# Reading the interface between a minibinder and RlpA

The starting design was an 88-residue minibinder that lay against its target with its second and third helices and the loops beside them. The target was a probable endolytic peptidoglycan transglycosylase, RlpA, from the Cyanobacteriota/Melainabacteria group. Every structure and binding effect described here was computed, and none was measured.

Target sequence: MLKTIGTTFSAAFLCTTLAVVSAIASPTVKDFSGNADYYANCYHGKKTASGALHDKTKFMAAHRTLPFGTKVRITHRKTKKQCVVVINDRGPFTADRVIDVSYAAAQELGIVSGSKMVDCEVIAED

Starting binder sequence: MTKRQEILAKMQRFADLLSRKVEDPNAKRYIADFQEGLDELKADPNPSAEDLREVWFMSHQMVGRGVLGERDPVRLLKLETMDEIDAL

Backbone model:
């Protein structure tokens, strides 16, 4: 049975259609992958690019371009350990890394030692 | 000069050289934070090897491993400084 696009929305449903289209047109989650690393302990309490202080005990991260406040789900490629970090800083300033995270996030991901390859998913706001 | 004084001098030279290469304001902020840590080490009459190592690790946010060319003076200085700290 061939389904055709024969369901045209009536004028009465245009507002509903626009709402559905707006929800569907929400910002696309942009994934990225690469090496992660973590902040040296001495950055704890230093001001980040957002103006917030770096807190090694919280799940915070640096990214080159993502807006501050963006939440990113990070998954260790091998172990599948995960955490969610909030972007509040700029960097890393090297091509070989895609994200730098707080020490607490690095511990949760298991990247303090060993493989640092991660897959990252920007979490869309509700 | 003592070994620790030589290490501190290399750390200072590293910061100075990198300052001249870097233009991004956020990268400059990392260098300024490193300089604060270095100044604290210089004011300490007896910094430990671990104190040196902890401040030195701030360099990971300033420039990544393997980004600079193999003969770049900043890369060579970073490798030398790391080796000397590890030998303490």
């Amino acid at each position: 049975m061939l389904k055709t696009i024969g369901t045209t929305f009536s004028a009465a449903f245009l507002c509903t259609t626009l709402a559905v289209v707006s929800a569907i047109a929400s910002p696309t989650v942009k994934d990225f992958s690469g090496n992660a690393d973590y902040y040296a302990n001495c950055y704890h309490g230093k001001k980040t690019a957002s103006g917030a202080l770096h807190d090694k005990t919280k799940f915070m991260a640096a990214h080159r371009t993502l807006p501050f406040g963006t939440k990113v789900r990070i998954t260790h490629r091998k172990t599948k350990k995960q955490c969610v970090v909030v972007i509040n800083d700029r960097g890393p300033f090297t091509a070989d890394r895609v994200i730098d995270v707080s020490y607490a996030a690095a511990q949760e991901l298991g990247i303090v030692s060993g493989s640092k390859m991660v897959d990252c998913e920007v979490i869309a706001e509700d | 000069m003592t070994k620790r004084q030589e290490i501190l001098a290399k750390m200072q030279r590293f910061a100075d050289l990198l300052s001249r290469k870097v233009e991004d304001p956020n990268a400059k902020r990392y260098i300024a934070d490193f300089q604060e840590g270095l100044d604290e080490l210089k004011a300490d009459p007896n910094p430990s090897a671990e104190d040196l190592r902890e401040v030195w690790f701030m360099s990971h946010q300033m420039v990544g491993r393997g980004v600079l060319g193999e003969r770049d003076p900043v890369r060579l200085l970073k490798l030398e400084t790391m080796d000397e700290i590890d030998a303490l």

Along helix 2, the binder's Y30 rested against target Y43 and F93 and hydrogen-bonded to Y39, D89 and the backbone of R90. Binder D24, N26 and A27 gathered around target F93. Binder R29 formed a salt bridge with target D89, while D33 and E36 faced target K46.

On helix 3, binder F57, M58 and Q61 covered the target's stretch from Y38 to Y43, and the backbone of H60 hydrogen-bonded to target R97. Beyond that helix, binder V67 touched target T94.

Each round below was made on the best design so far, called the reference, and compared with it. Mutations always refer to the binder.

## Helix 3 and the approach to target F93

Round 1 made Q61L, and the variant's predicted interaction with the target suffered badly. On helix 3, the glutamine had hydrogen-bonded to the backbone of target Y38 and A40 while lying against Y39 and Y43. Leucine kept the tyrosine contacts and reached target D100, but it had no amide with which to make those bonds. The likely cost was leaving polar backbone groups covered by a side chain that could not pair with them.

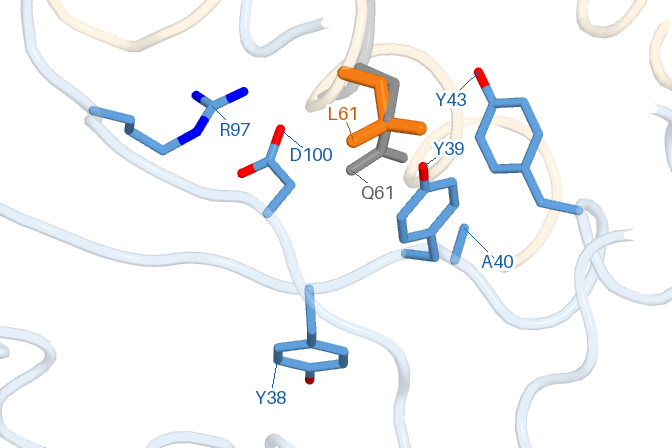
Q61L beside target Y38, Y39, A40 and Y43, with the old side chain in gray, the new one in orange and the target's residues in blue. The close-ups each come from a single predicted structure, whose polar contacts are dashed; a bond that most other predictions lack is treated as absent in the text.

When round 2 introduced D24W+A27G, modelled binding was greatly weakened. D24, in the loop before helix 2, and A27, within the helix, had both leaned on target F93. The variant could not be placed reliably on the target, so there were no new contacts to inspect. Tryptophan may have crowded the site, or glycine may have loosened the helix while removing a useful methyl group.

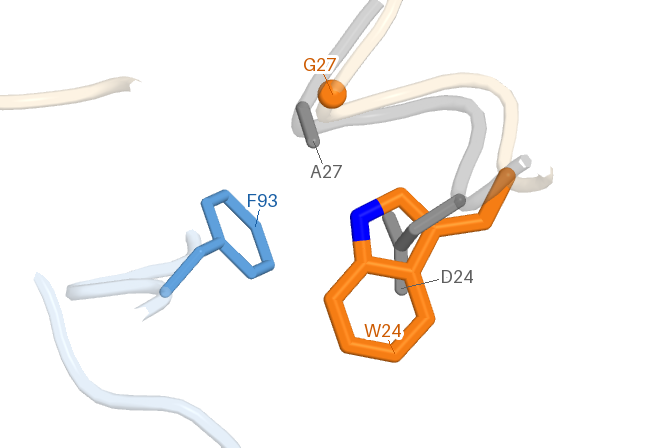
D24W+A27G near target F93, with the variant laid onto the earlier design's pose.

Round 3 tried N26Q+A27E, and predicted binding dropped sharply. On helix 2, N26 had touched target R90 and F93, with A27 also against F93. Again no trustworthy bound arrangement emerged. A charged glutamate seems a poor replacement for a methyl group on an aromatic ring, although the longer side chain at 26 could also have been responsible.

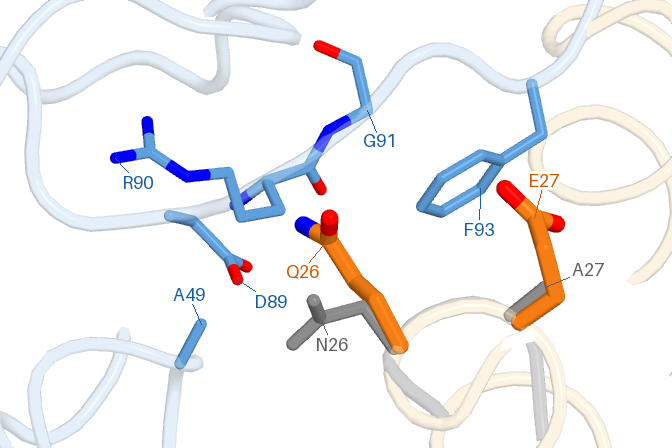
N26Q+A27E laid onto the earlier design's pose, near target D89, R90 and F93.

With Q61N in round 4, computed binding stayed about where it was. Asparagine is a carbon shorter than glutamine, yet it preserved both the hydrogen bonds to the target's Y38 and A40 backbone and the contacts with Y39 and Y43. Set beside the leucine result, this suggested that the amide mattered more than its exact reach. The starting design remained the reference.

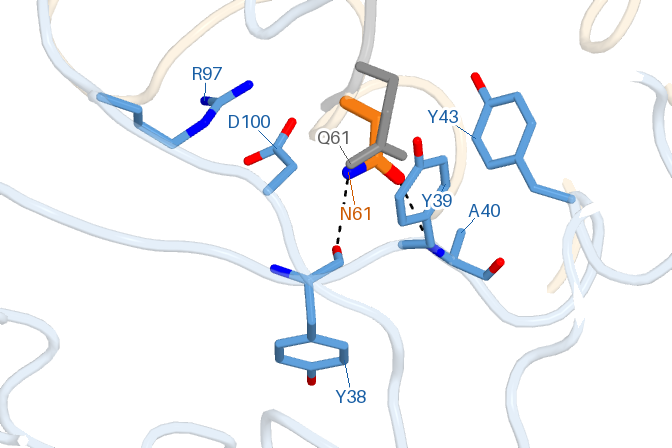
Q61N among target Y38, Y39, A40 and Y43.

## The middle of helix 2

Round 5 made F34Y, and the predicted interaction benefited. Neither residue at this helix 2 position kept a lasting contact with the target, and the differences appeared in the loop after helix 3. The backbone of binder G64 now hydrogen-bonded to that of target F93, and the backbone of binder R65 to that of target A95, while V67 lost its packing on target T94.

The added hydroxyl may have altered the binder's internal packing enough to reposition this loop, though the contacts did not show how. A residue can evidently influence an interface without being part of it. F34Y was carried into the reference.

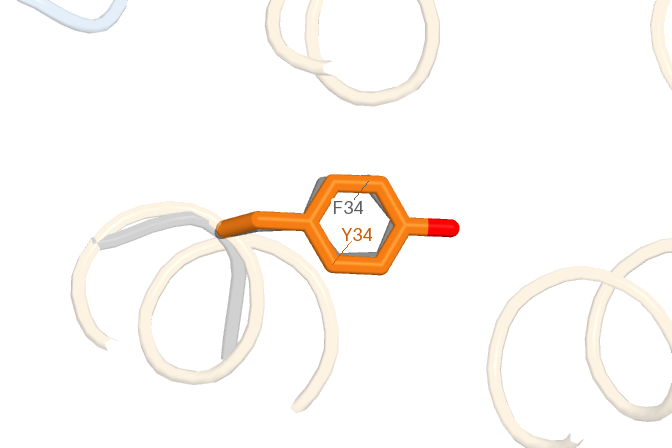
F34Y, with no target residue close enough to be drawn.

Introducing R29W in round 6 severely weakened modelled binding. From helix 2, the arginine had lain along target T48 and A49, hydrogen-bonded to the backbone of K47 and paired with D89. The tryptophan variant had no dependable placement. Its broad, rigid ring may not have fitted where a slender, flexible chain had run, and it also gave up the positive charge.

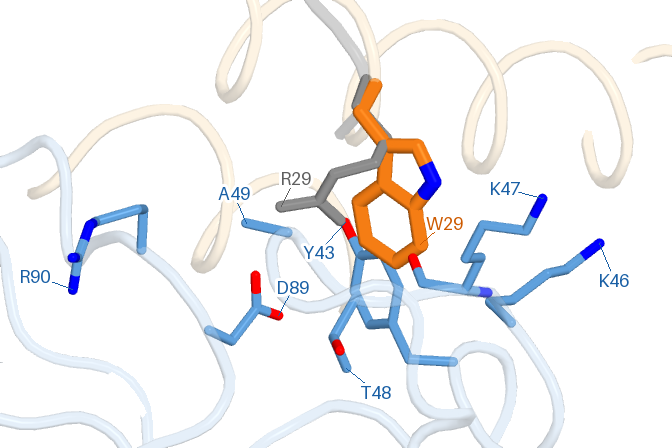
R29W laid onto the earlier design's pose, beside target K47, T48, A49 and D89.

## Helix 3 and the loop that follows it

Round 7 tried F57H, and predicted binding rose. In the reference, this helix 3 phenylalanine only grazed target A40, whereas histidine settled against both Y38 and A40. Its smaller, more polar ring probably suited this edge of the site better, although it made no hydrogen bond to the target that would explain the gain. F57H joined F34Y in the reference.

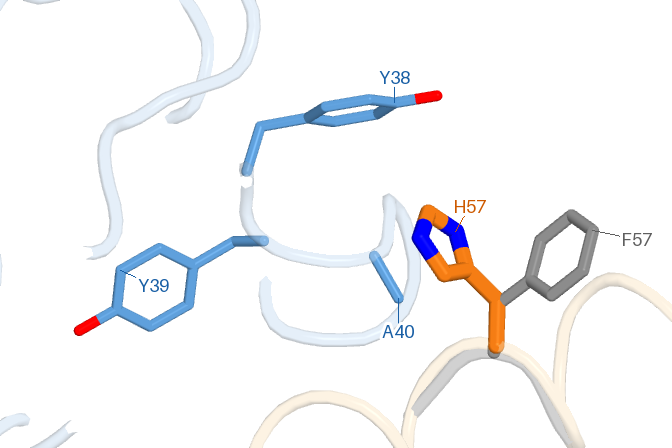
F57H beside target Y38, Y39 and A40.

For D33S+R65W in round 8, computed binding was much as before. Serine on helix 2 kept the aspartate's contacts with target Y43 and K46. Tryptophan in the loop retained the arginine's backbone hydrogen bonds to target T94 and A95 and added contact with D96, while binder R29 lost its bond to the target's K47 backbone. Position 65 appeared to work through its main chain, which would explain its tolerance of so different a side chain. Neither mutation was kept.

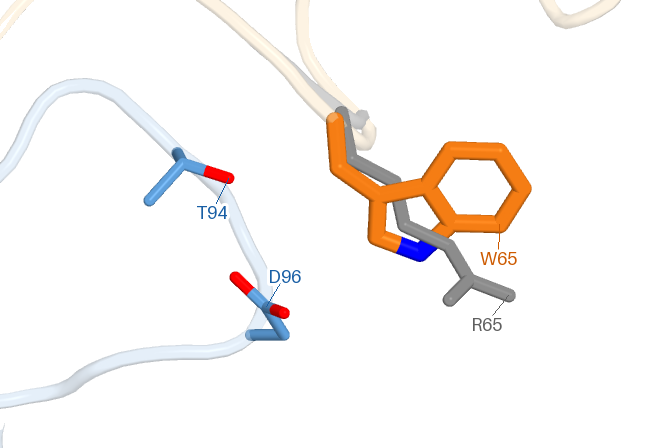
R65W next to target T94 and D96.

Round 9 combined H60L+M62R, and the predicted interaction suffered heavily. By then H60 on helix 3 was hydrogen-bonding to target D37, as well as to R97 through its own backbone. Binder M62, in the following loop, only brushed target Y43 and F93. No reliable complex was obtained for the variant. Leucine removed a polar side chain and arginine brought a charge toward an aromatic patch, so either could have done the damage.

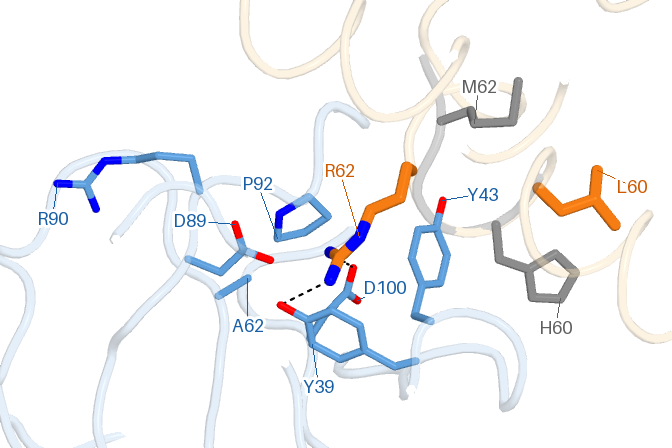
H60L+M62R in the region of target Y39, Y43, D89, R90 and D100.

When V55R was introduced in round 10, modelled binding weakened. Valine on helix 3 had made only glancing contact with target C42, and arginine lay against it more fully. The contacts therefore did not explain the loss, a reminder that touching more of a target need not help.

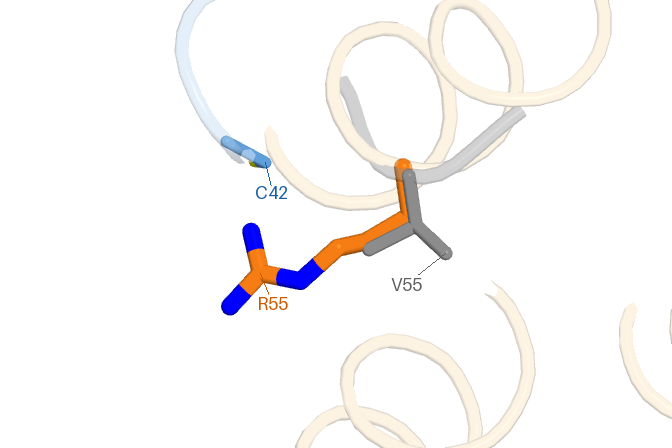
V55R beside target C42.

## Helix 2 from target F93 to K46

Round 11 tried A27V+E36D, and predicted binding held roughly steady. Valine sat on target F93 as alanine had, and aspartate maintained the glutamate's salt bridge with target K46. Both mutations preserved the local chemistry, nonpolar at one end of helix 2 and acidic at the other, which probably let the interface absorb the changes in size. The reference did not change.

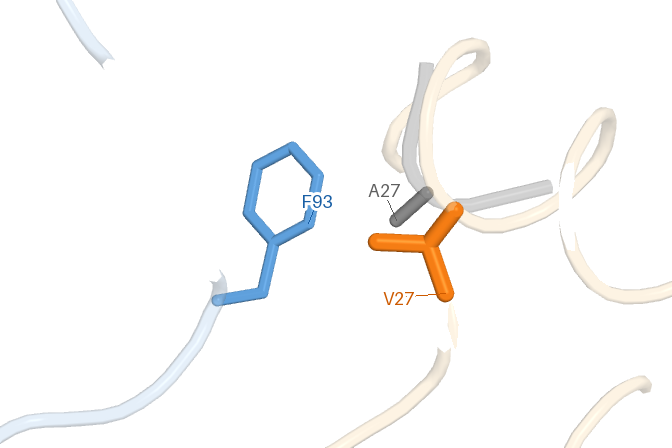
A27V against target F93.

With E36R in round 12, computed binding got much worse. The salt bridge to target K46 gave way to a positive charge close to that positive lysine. Since aspartate had been tolerated here, lost attraction and added repulsion were the natural explanation: the sign of the charge seemed to matter more than side-chain length.

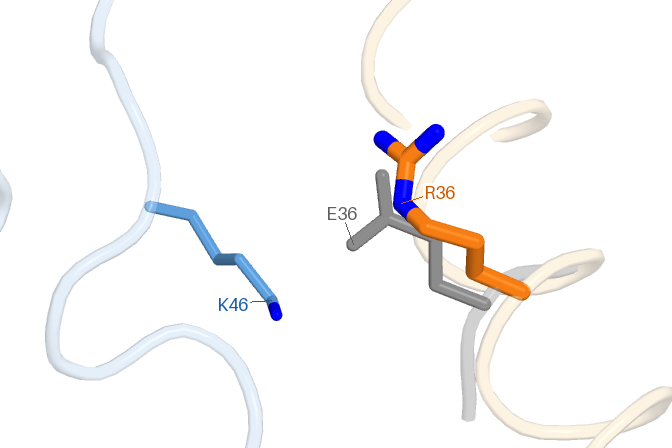
E36R facing target K46.

Round 13 made D33N+G37P, both in helix 2, and the predicted interaction benefited. Asparagine kept the contacts with target Y43 and K46 and gained a hydrogen bond to the backbone of K47. Its amide can donate such a bond, which a charged aspartate cannot. Proline lightly touched target K46, where glycine had made no regular contact. Because the mutations arrived together, neither could be given the credit alone.

The gain came despite binder R29 losing its bonds to target K47 and D89, and binder H60 losing its bond to target D37. Those interactions were apparently dispensable in this setting, which made bulk a more plausible cause of the earlier R29W result. Both mutations entered the reference.

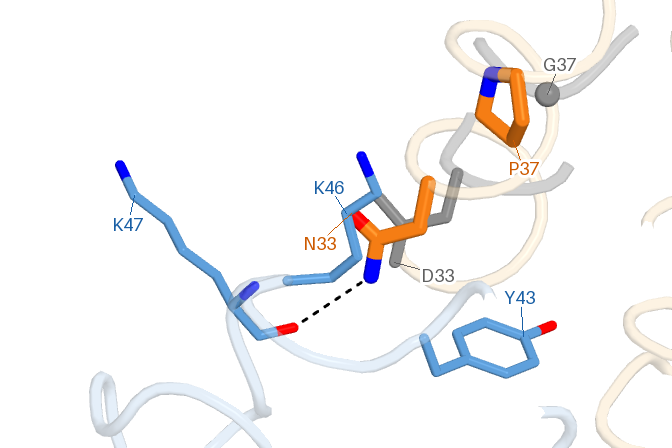
D33N+G37P beside target Y43, K46 and K47.

Introducing Y30D+V55M in round 14 weakened modelled binding drastically. Y30 on helix 2 had packed among target Y39, Y43 and F93 while hydrogen-bonding to Y39, D89 and the R90 backbone. V55 on helix 3 had scarcely reached target C42. The variant could not be positioned with confidence. Replacing the central ring with a short acid near target D89 was the likelier cause, but position 55 had also proved sensitive, so methionine could not be cleared.

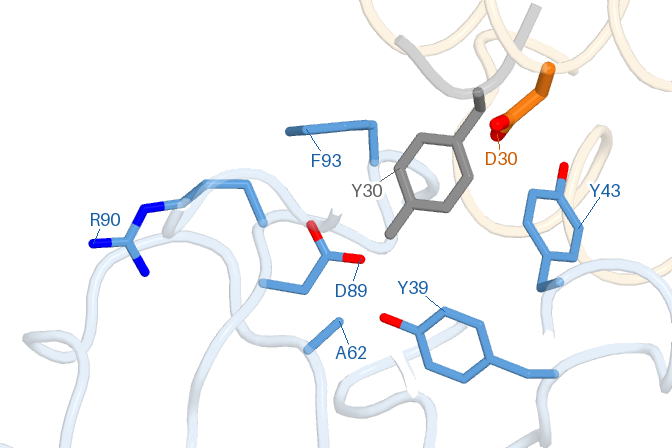
Y30D among target Y39, Y43, D89, R90 and F93.

## The loop along target F93 to A95, and helix 2

Round 15 tried G64K, and predicted binding dropped. The loop glycine had formed a main-chain hydrogen bond with target F93. Lysine merely skimmed that residue, and the neighbouring backbone bond between binder R65 and target A95 disappeared too. Glycine can adopt conformations that other residues find costly, and the loop may have needed that freedom to line up with the target.

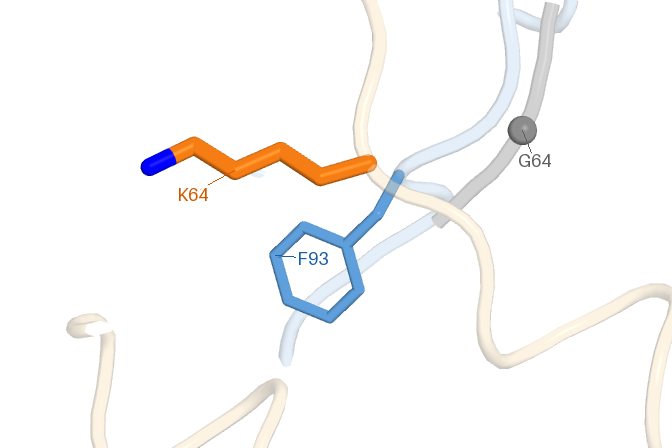
G64K near target F93, with the old binder laid onto the new pose.

As for P37A+R65A in round 16, computed binding stayed essentially level. Alanine at 37 on helix 2 touched target K46 as lightly as proline had, suggesting that the proline ring was not essential. Alanine at 65 preserved the loop's backbone bond to target A95, further evidence that the side chain there mattered little. The reference kept P37 and R65.

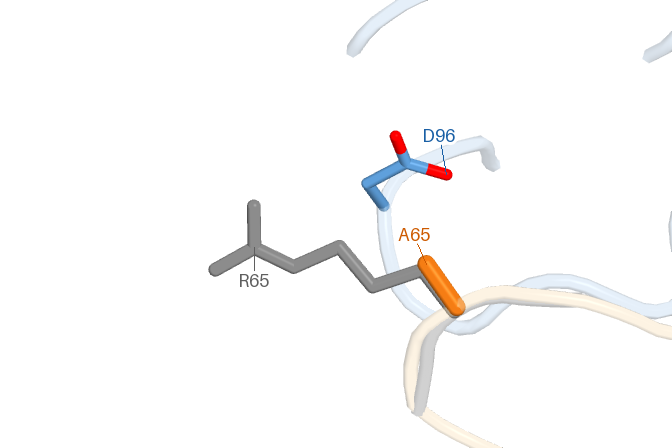
R65A near target D96.

Round 17 made N33W+V67H, and the predicted interaction suffered greatly. Tryptophan on helix 2 pressed against target Y43, K46 and K47 but lacked the asparagine's hydrogen bond to the K47 backbone. In the loop, histidine rested on target T94, where valine had lightly touched F93 and T94.

Elsewhere, binder R29 came away from target T48, and binder G64 and R65 lost their backbone bonds to the target. Position 33 had accommodated aspartate, serine and asparagine, so a large ring may have pushed the partners out of alignment. Histidine could equally have disturbed the loop directly. Neither mutation was kept.

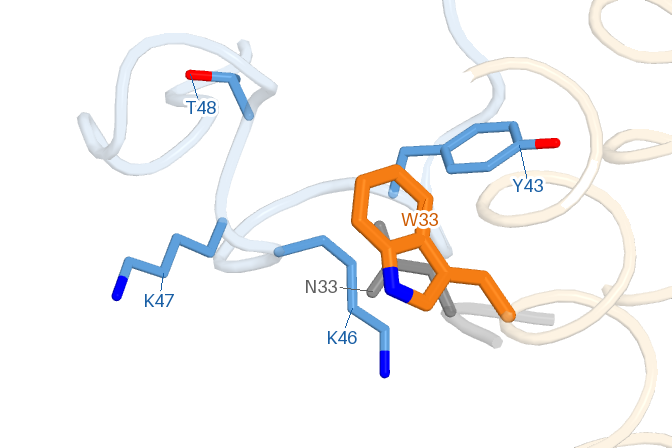
N33W beside target Y43, K46, K47 and T48.

## What the target asks of a binder

The best design overall was the reference from round 13, carrying D33N+F34Y+G37P+F57H. Its interface was modelled with confidence, and its predicted binding was far better than that of the starting design.

Final binder sequence: MTKRQEILAKMQRFADLLSRKVEDPNAKRYIANYQEPLDELKADPNPSAEDLREVWHMSHQMVGRGVLGERDPVRLLKLETMDEIDAL

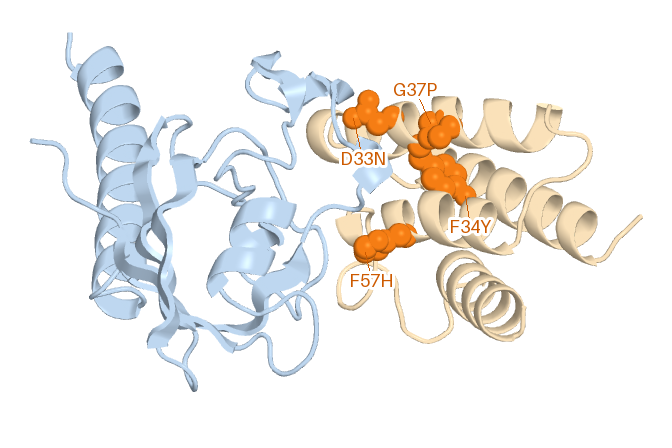
The whole final complex, with the target in pale blue, the binder in pale orange and the side chains that differ from the start as orange spheres.

The predictions favored a binder that covered the target's aromatic patch of Y39, Y43 and F93 while pairing with the backbone around it. Binder Y30 and M58 supplied central packing, although neither was tested alone. Position 61 called for an amide, glutamine or asparagine, to meet the backbone of target Y38 and A40, and histidine was preferred to phenylalanine at 57.

Along helix 2, the predictions favored a small nonpolar residue at 27, the slender arginine at 29 and an acid at 36 opposite target K46. Position 33 did best as asparagine, in company with P37. Tyrosine at 34 appeared to help the loop after helix 3 pair its backbone with target F93 and A95. That loop favored glycine at 64 but accepted very different side chains at 65.

The clearest things to avoid, in these predictions, were leucine at 61, tryptophan at 29, arginine at 36 or 55, and lysine at 64. Paired mutations raised less certain warnings against bulk at 24 and 33, against an acid at 27 or 30, and against altering H60 and M62 together.